# Computed single- and double-residue changes in a minibinder against the relaxosome protein MobC

The target was the plasmid mobilization relaxosome protein MobC from a Lachnospiraceae bacterium, possibly one domain of it. MobC proteins help assemble the complex that prepares plasmid DNA for transfer.

Target sequence: MRNRSHSVMVRMDDAEYAQFCVNVIKSGQTKQAYVTNAVLHVPVMPKSELEEVKKICKIMDDNNRQLRGIAVNINQMTKQLHTFSEIPQLKKLQELEELLNQIREEGERPWQLIRSLLSRQKSMPD

Starting minibinder sequence, 66 residues: MDPEEFLKQLRRLAEKVGNEKALKAIDEVEEALKEPPEDPLDGLIKIVKAYLKMNKIAYEILKSLQ

The predicted pose of the binder on its target:
Amino acid sequence: MRNRSHSVMVRMDDAEYAQFCVNVIKSGQTKQAYVTNAVLHVPVMPKSELEEVKKICKIMDDNNRQLRGIAVNINQMTKQLHTFSEIPQLKKLQELEELLNQIREEGERPWQLIRSLLSRQKSMPD
Amino acid sequence: MDPEEFLKQLRRLAEKVGNEKALKAIDEVEEALKEPPEDPLDGLIKIVKAYLKMNKIAYEILKSLQ
Repeated sequence: MRNRSHSVMVRMDDAEYAQFCVNVIKSGQTKQAYVTNAVLHVPVMPKSELEEVKKICKIMDDNNRQLRGIAVNINQMTKQLHTFSEIPQLKKLQELEELLNQIREEGERPWQLIRSLLSRQKSMPD
Repeated sequence: MDPEEFLKQLRRLAEKVGNEKALKAIDEVEEALKEPPEDPLDGLIKIVKAYLKMNKIAYEILKSLQ
């Protein structure tokens, strides 16, 4: 009894087929195993979700730009206040600088993920 | 910069993809922002903290789509 009872035809041009054959050989798998494994691990995002992701990316970009402007202002305030006796305000400014630095340092990972998701969807045929 | 707009868009995405953990985290950020600040710097601290949490929520939603 055949466990794989469904088939799909895929047509490739010469360059696509040559690359496919190279990948199959490198993998050490059969063509069947290679294709099945590759297809089952490709994430697929519906176009409606992709549009929401694009909106989130734009908002994050706009917010990051505004946060950089705020960080400059906070740095200036911290320099002016370091000679003042108001220790609670200086501590709040230092906390703000730490939080803004944390956002900058942690911001690269989400952008790498977003770029990967958008690039994968762009390379797929409509 | 308006944390309400970011939260609104995060909620739309979390609902669309069915991410209940993200929806709960969004609710917590909204509740935290309802508390009135003690002074203008406290207000900025609360907003920046909310933004850090929203970035983490966005990352977790996007990661769950892989």

The structures and rankings described here are a prediction model's view of the interface; none of them is a laboratory result.

The modelled site lay mostly on target helices. One stretch, from S48 to I74, offered acidic residues (E49, E52), a lysine (K55) and a nonpolar strip (I56, I59, M60, L67). A second, from Q89 to R120, offered K92, E95, L96, L99, I103, E106, R109, L113 and L117. The starting binder met the first stretch largely with its helix 1 and the second largely with its helix 3. Each round below changed the parent sequence, meaning the best design up to that point.

## Round 1: Y51K and L62N

With Y51K and L62N, both in the binder's helix 3, the design matched the parent sequence in silico, and the parent was kept. Binder Y51 had packed against target N63 and L67, and K51 still did. Binder L62 had sat among target V53, L113, I114 and L117; N62 kept only L113 and I114 but gained side-chain hydrogen bonds to the backbone of P110 and I114. The new polar contacts may have offset the lost nonpolar ones, though the paired mutations cannot be separated.

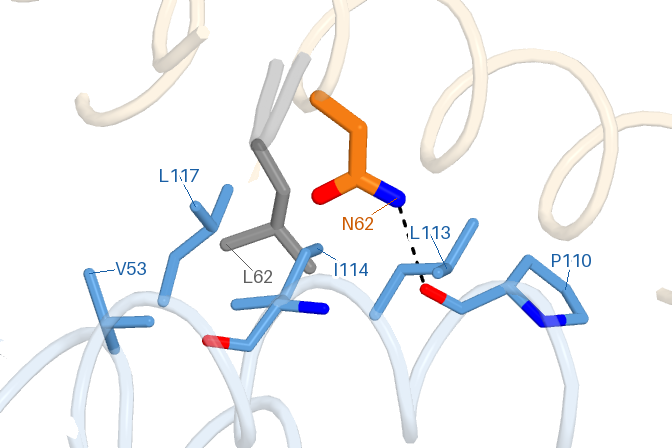
Close-up of L62N, with the old side chain in gray, the new one in orange and target residues V53, P110, L113, I114 and L117 in blue. Throughout, dashed lines are the polar contacts of just the one model drawn; only those that persist from model to model count as bonds in the text.

## Round 2: F6M and D42A

F6M in helix 1 and D42A at the start of helix 3 left the binder level with the parent sequence in silico, so neither was carried forward. Binder F6 had rested on target I56, I59 and M60. M6 kept I59 and reached D62 and N63 instead of the other two. Binder D42 had only grazed target K92, as did A42. Methionine is also large and nonpolar, which may be why the exchange at position 6 cost little, but the two mutations were made together.

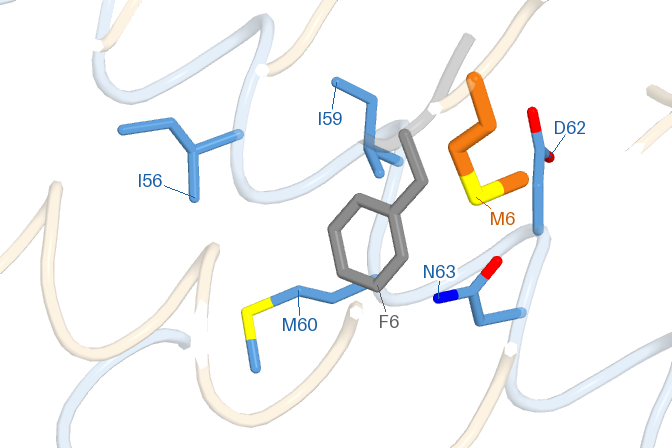
Close-up of F6M with target residues I56, I59, M60, D62 and N63.

## Round 3: V48F

V48F, in the middle of helix 3, outperformed the parent sequence in silico and became the new parent. Binder V48 had touched target L96, L99 and L100. F48 kept all three and added L67 and I103, so it bridged both stretches of the site. The larger aromatic side chain probably covered more of this nonpolar surface than valine could.

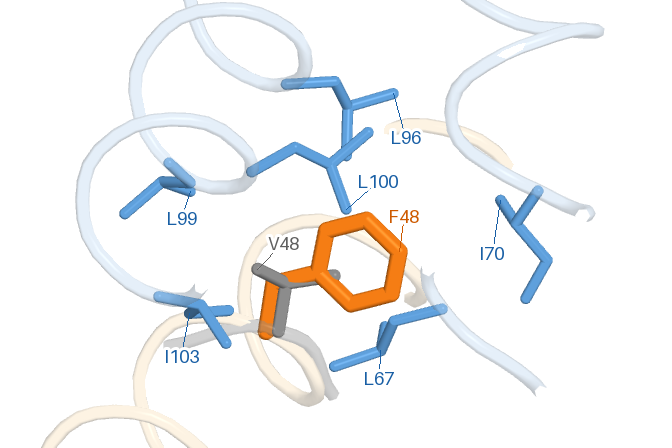
Close-up of V48F with target residues L67, I70, L96, L99, L100 and I103.

## Round 4: F48P

Replacing the new phenylalanine, F48P underperformed in silico, and the parent sequence kept F48. The ring had packed against target L67, L96, L99, L100 and I103; P48 made only marginal contact with L67, I70 and L99. Binder M1 also lost its packing on target Q66 and L67. Proline's smaller side chain likely left much of the nonpolar patch uncovered.

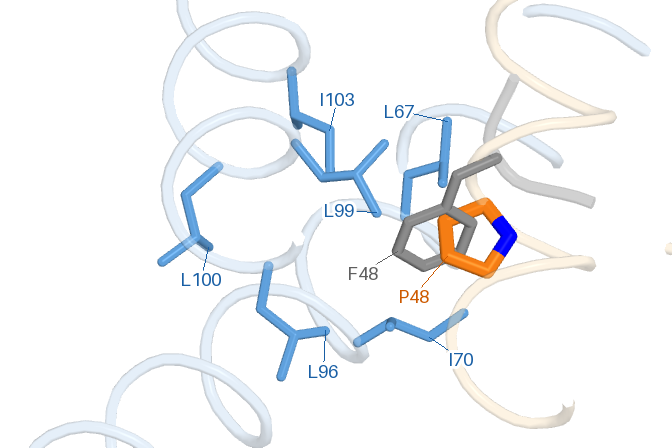
Close-up of F48P with target residues L67, I70, L96, L99, L100 and I103.

## Round 5: Y59E

Y59E, toward the end of helix 3, outperformed the parent sequence in silico and was carried forward with V48F. Binder Y59 had leaned on target P110, whereas E59 lay against target R109. An acidic side chain beside an arginine is a favorable pairing of charges, which may explain the gain. Nearby, binder A58 picked up P110, K63 picked up L113, and the Q66 side chain formed a hydrogen bond to the backbone of L113.

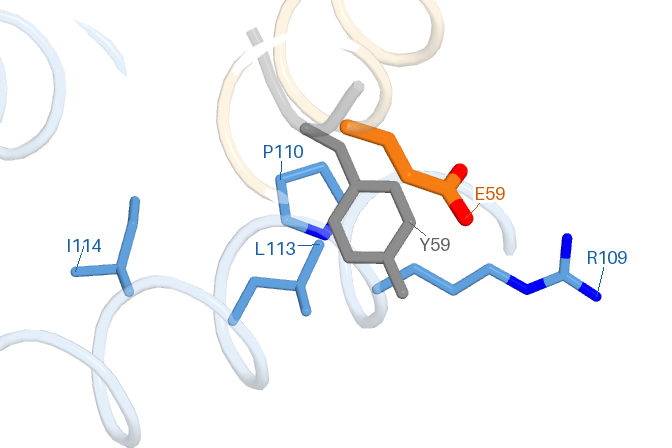
Close-up of Y59E with target residues R109, P110, L113 and I114.

## Round 6: Q9P

Q9P, in helix 1, underperformed the parent sequence in silico and was dropped. Binder Q9 had packed against target K55 and I59; P9 kept only I59. Elsewhere, binder E5 lost its contact with I59, and Q66 lost a hydrogen bond to target S116. One possible reason is that proline's nonpolar side chain suited the neighborhood of charged K55 less well than glutamine's polar one.

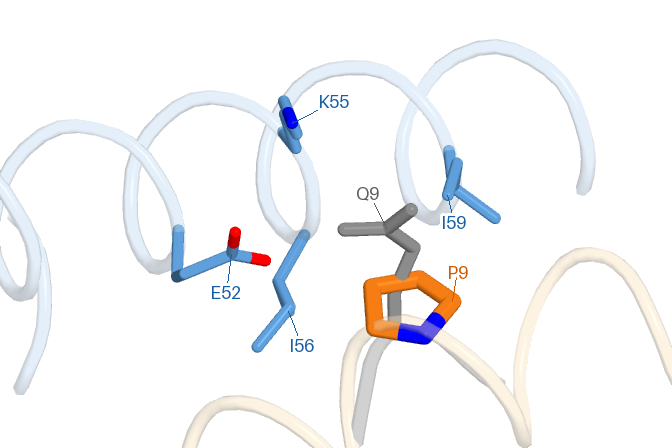
Close-up of Q9P with target residues E52, K55, I56 and I59.

## Round 7: E5W and Q66V

E5W near the start of helix 1, combined with Q66V at the binder's C-terminus, underperformed by a wide margin in silico; the parent sequence stood. W5 rested on target I59 just as E5 had. Binder Q66 had packed on target L113 and L117 while its side chain hydrogen-bonded to S116 and to the backbone of L113. V66 merely grazed L117. Valine cannot make such side-chain hydrogen bonds, which may have contributed, but nothing here separates the two mutations.

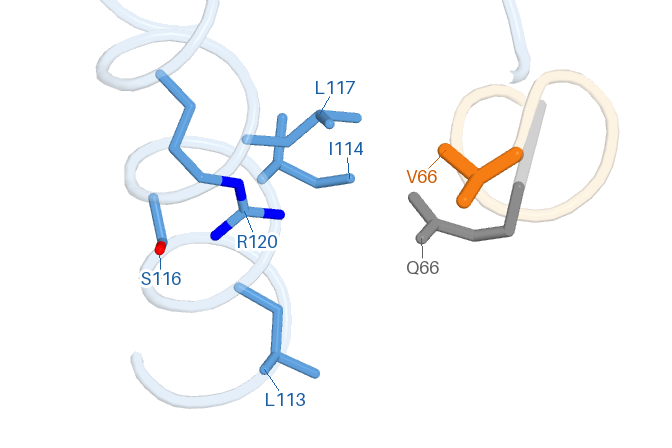
Close-up of Q66V with target residues L113, I114, S116, L117 and R120.

## Round 8: N55D

N55D, in helix 3, was on par with the parent sequence in silico and was not adopted. Binder N55 had made only marginal contact with target I103, G107 and P110, and D55 did the same. The added negative charge had no close partner among those three residues, which fits the lack of change.

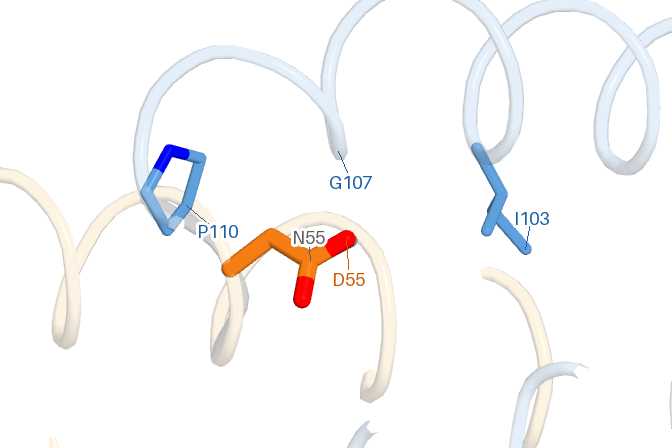
Close-up of N55D with target residues I103, G107 and P110.

## Round 9: K63E

K63E, near the end of helix 3, made no clear difference in silico, and the parent sequence was retained. Binder K63 had packed on target L113. E63 kept that contact and added a salt bridge with target R109, while binder A58 lost P110. Since E59 already lay against R109, a second acid there may have had little to add.

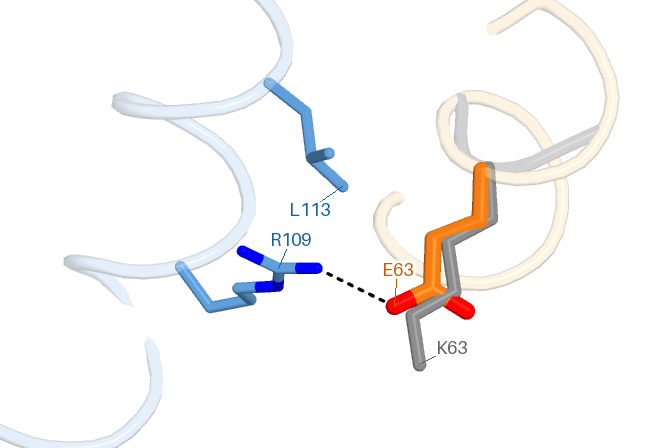
Close-up of K63E with target residues R109 and L113.

## Round 10: R12D

R12D, in helix 1, underperformed the parent sequence in silico and was set aside. Binder R12 had formed a salt bridge with target E52, despite having the like-charged K55 nearby. D12 put a negative charge close to E52 instead. Exchanging attraction for repulsion is the likely reason, although contacts made by binder A58, K63 and Q66 with target P110, L113 and S116 were lost as well.

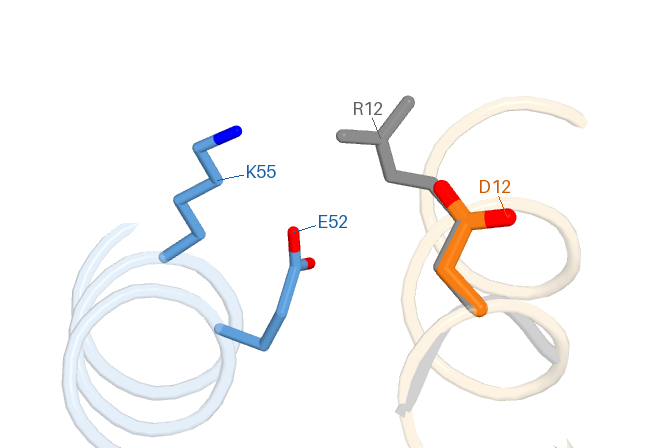
Close-up of R12D with target residues E52 and K55.

## Round 11: D39A

D39A, in the loop before helix 3, performed about as well as the parent sequence in silico, and D39 stayed. Binder D39 had formed a salt bridge with target K92; A39 scarcely touched that lysine, and binder L41 lost its packing on Q89. The predicted ranking therefore seemed to depend little on this one salt bridge.

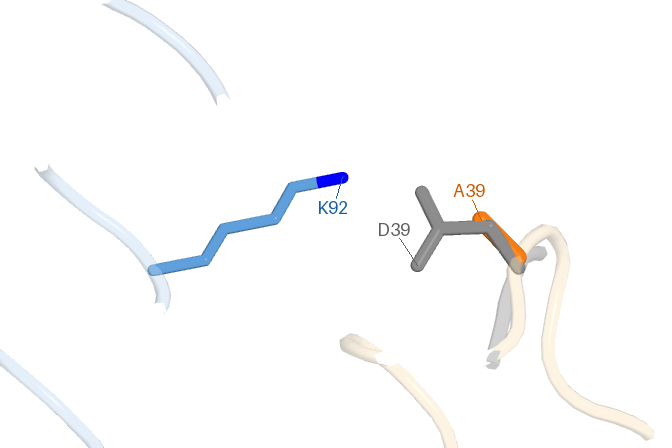
Close-up of D39A with target residue K92.

## Round 12: I45D

I45D, in the first half of helix 3, also came out even with the parent sequence in silico and was not carried forward. Binder I45 had packed on target K92, E95 and L96. D45 made only slight contact with L96 and L99, and binder K49 lost its salt bridge with E95. Binder Y51 gained a contact with I103. These changes would suggest a weaker predicted interface, so the contacts do not explain the even result.

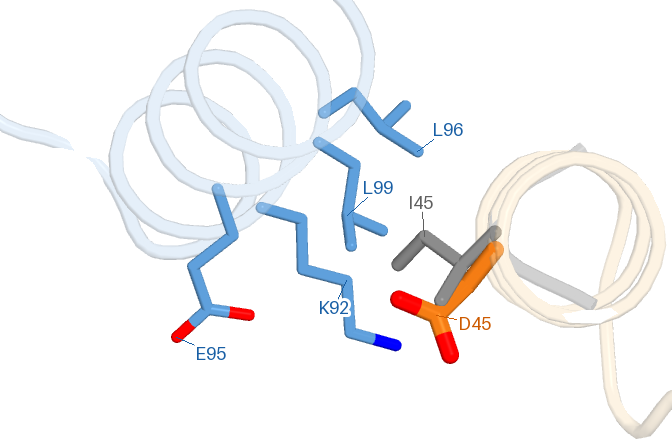
Close-up of I45D with target residues K92, E95, L96 and L99.

## Round 13: F6L

F6L, in helix 1, underperformed the parent sequence in silico, and F6 was kept. Both side chains packed on target I59 and M60, so the direct contacts do not account for the drop. The losses appeared elsewhere: binder R12 gave up its salt bridge with target E52, and Q66 gave up its hydrogen bonds to S116 and to the backbone of L113.

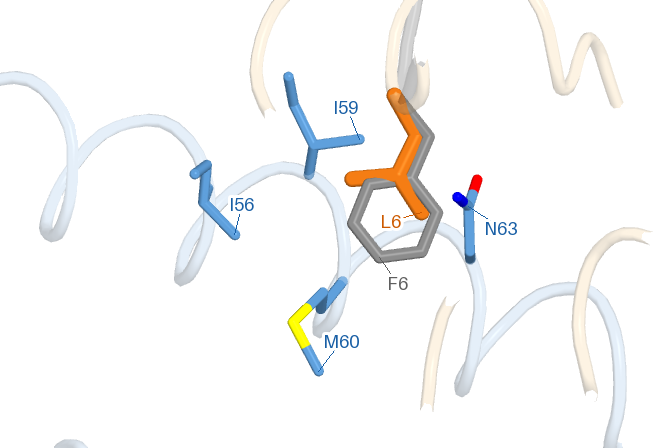
Close-up of F6L with target residues I56, I59, M60 and N63.

## Round 14: E59K

E59K reversed the charge introduced at position 59 and underperformed in silico; the parent sequence retained E59. Binder E59 had packed against target R109, while K59 formed a salt bridge with target E106. That new bridge did not rescue the ranking, perhaps because a lysine is poorly matched to nearby R109. Helix 1 also lost contacts, from E5 to I59, Q9 to K55 and K16 to S48.

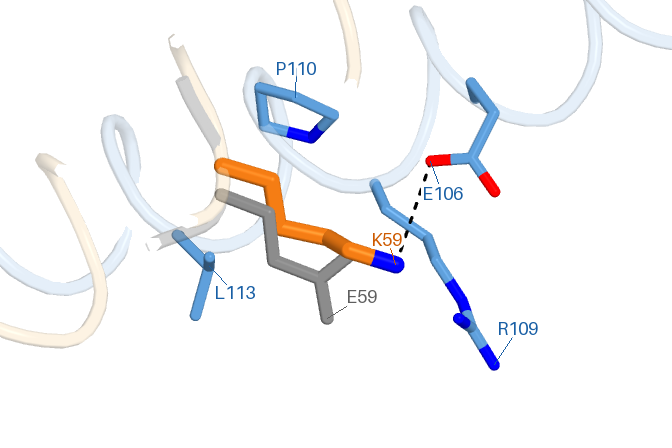
Close-up of E59K with target residues E106, R109, P110 and L113.

## Round 15: K16Y

K16Y, toward the end of helix 1, underperformed the parent sequence in silico and was rejected. Binder K16 had packed on target S48, E49 and E52. Y16 touched P46 and E49, and its side chain hydrogen-bonded to the backbone of V44. Losing a positive charge beside two target glutamates probably hurt.

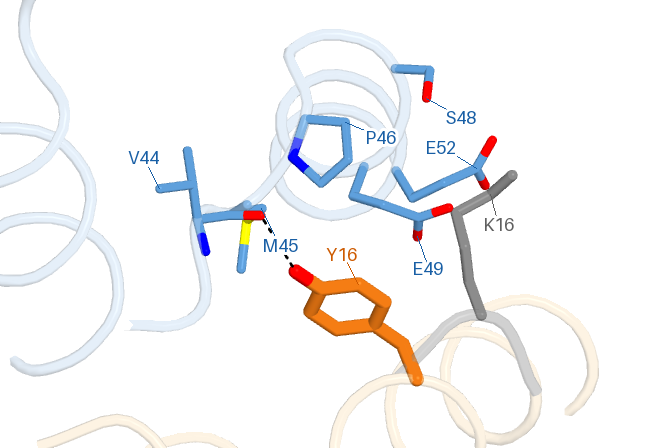
Close-up of K16Y with target residues V44, M45, P46, S48, E49 and E52.

## Round 16: L52T and N55L

L52T and N55L, both in helix 3, together outperformed the parent sequence by a wide margin in silico, and both were carried forward. Binder L52 had packed on target Q102, I103 and E106, but T52 kept only E106. L55 packed on I103, E106 and G107, where N55 had made only slight contact. The pair moved a nonpolar side chain from position 52 to 55, which may suit I103 better, but neither mutation can be credited alone.

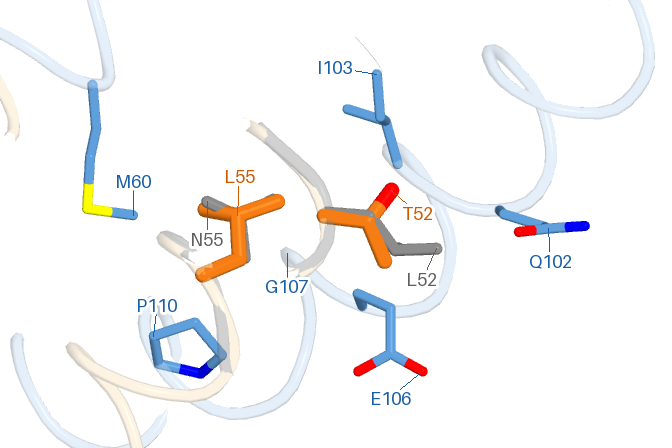
Close-up of N55L and L52T with target residues M60, Q102, I103, E106, G107 and P110.

## Round 17: F6Y

F6Y, in helix 1, underperformed the parent sequence by a wide margin in silico, so F6 remained. Binder Y6 kept the packing of F6 on target I59 and M60. The added hydroxyl may be unwelcome in such a nonpolar spot. Other losses included binder Q9's hydrogen bond to target E52 and D42's salt bridge with K92.

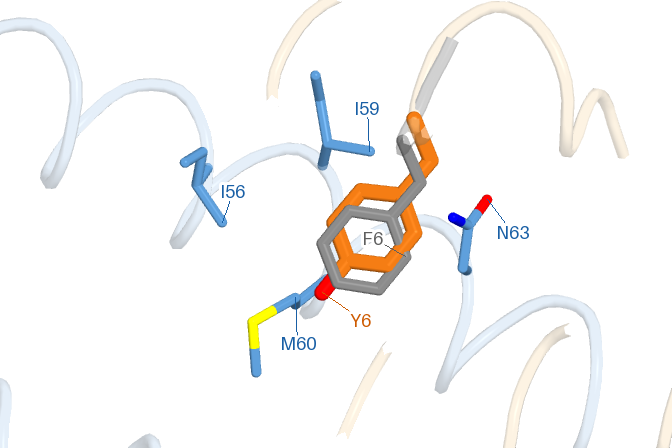
Close-up of F6Y with target residues I56, I59, M60 and N63.

## Round 18: Q9P and K21D

Q9P in helix 1, this time with K21D in helix 2, held level with the parent sequence in silico, and neither was adopted. Binder Q9 had packed on target K55, I56 and I59 and hydrogen-bonded to E52; P9 kept only I56 and I59. Neither K21 nor D21 had a steady target contact. Q9P had fared worse in round 6, but the parent was different then and K21D was absent, so the reason for the difference is unclear.

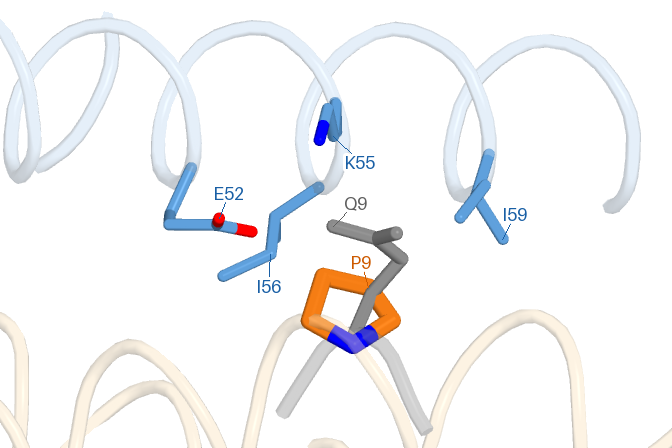
Close-up of Q9P with target residues E52, K55, I56 and I59.

## The final design

The best design was the parent sequence left by round 16, carrying V48F, L52T, N55L and Y59E. It outperformed the starting binder by a wide margin in silico, with a confidently predicted interface.

Final minibinder sequence: MDPEEFLKQLRRLAEKVGNEKALKAIDEVEEALKEPPEDPLDGLIKIFKAYTKMLKIAEEILKSLQ

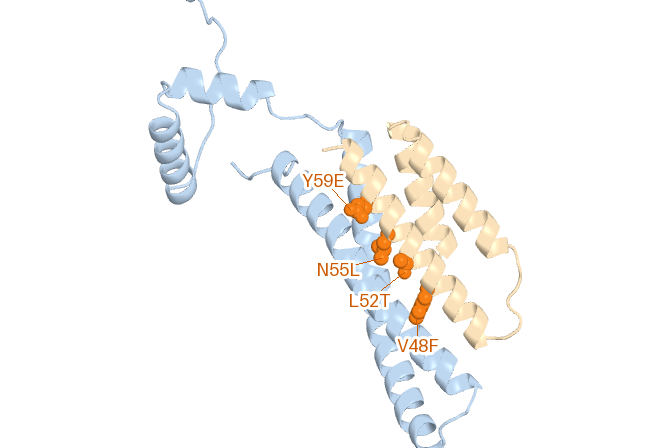
The whole final complex, with the target in pale blue, the binder in pale orange and the side chains that differ from the start as orange spheres.

## What this target wants from a binder

The predictions favor a large aromatic side chain at binder position 48, where phenylalanine covered target L67, L96, L99, L100 and I103; valine and proline both ranked lower. At position 6, facing target I59 and M60, they favor phenylalanine. Leucine and especially tyrosine ranked lower there, while methionine drew level only alongside D42A.

Charge should complement the target. Near R109, glutamate at position 59 was preferred to tyrosine or lysine. Near E49 and E52, the basic residues R12 and K16 were preferred to the aspartate and tyrosine tried in their places. Threonine at 52 with leucine at 55 was strongly favored as a pair, whereas aspartate at 55 brought no gain.

The changes to avoid are proline at 48, a hydroxyl-bearing ring at 6 and an acid at 12. Proline at 9 is doubtful, and Q66 is best left alone, though its only replacement was tested together with E5W. Positions 39, 45 and 63 tolerated the single changes tried, so they appear to carry less of the predicted preference.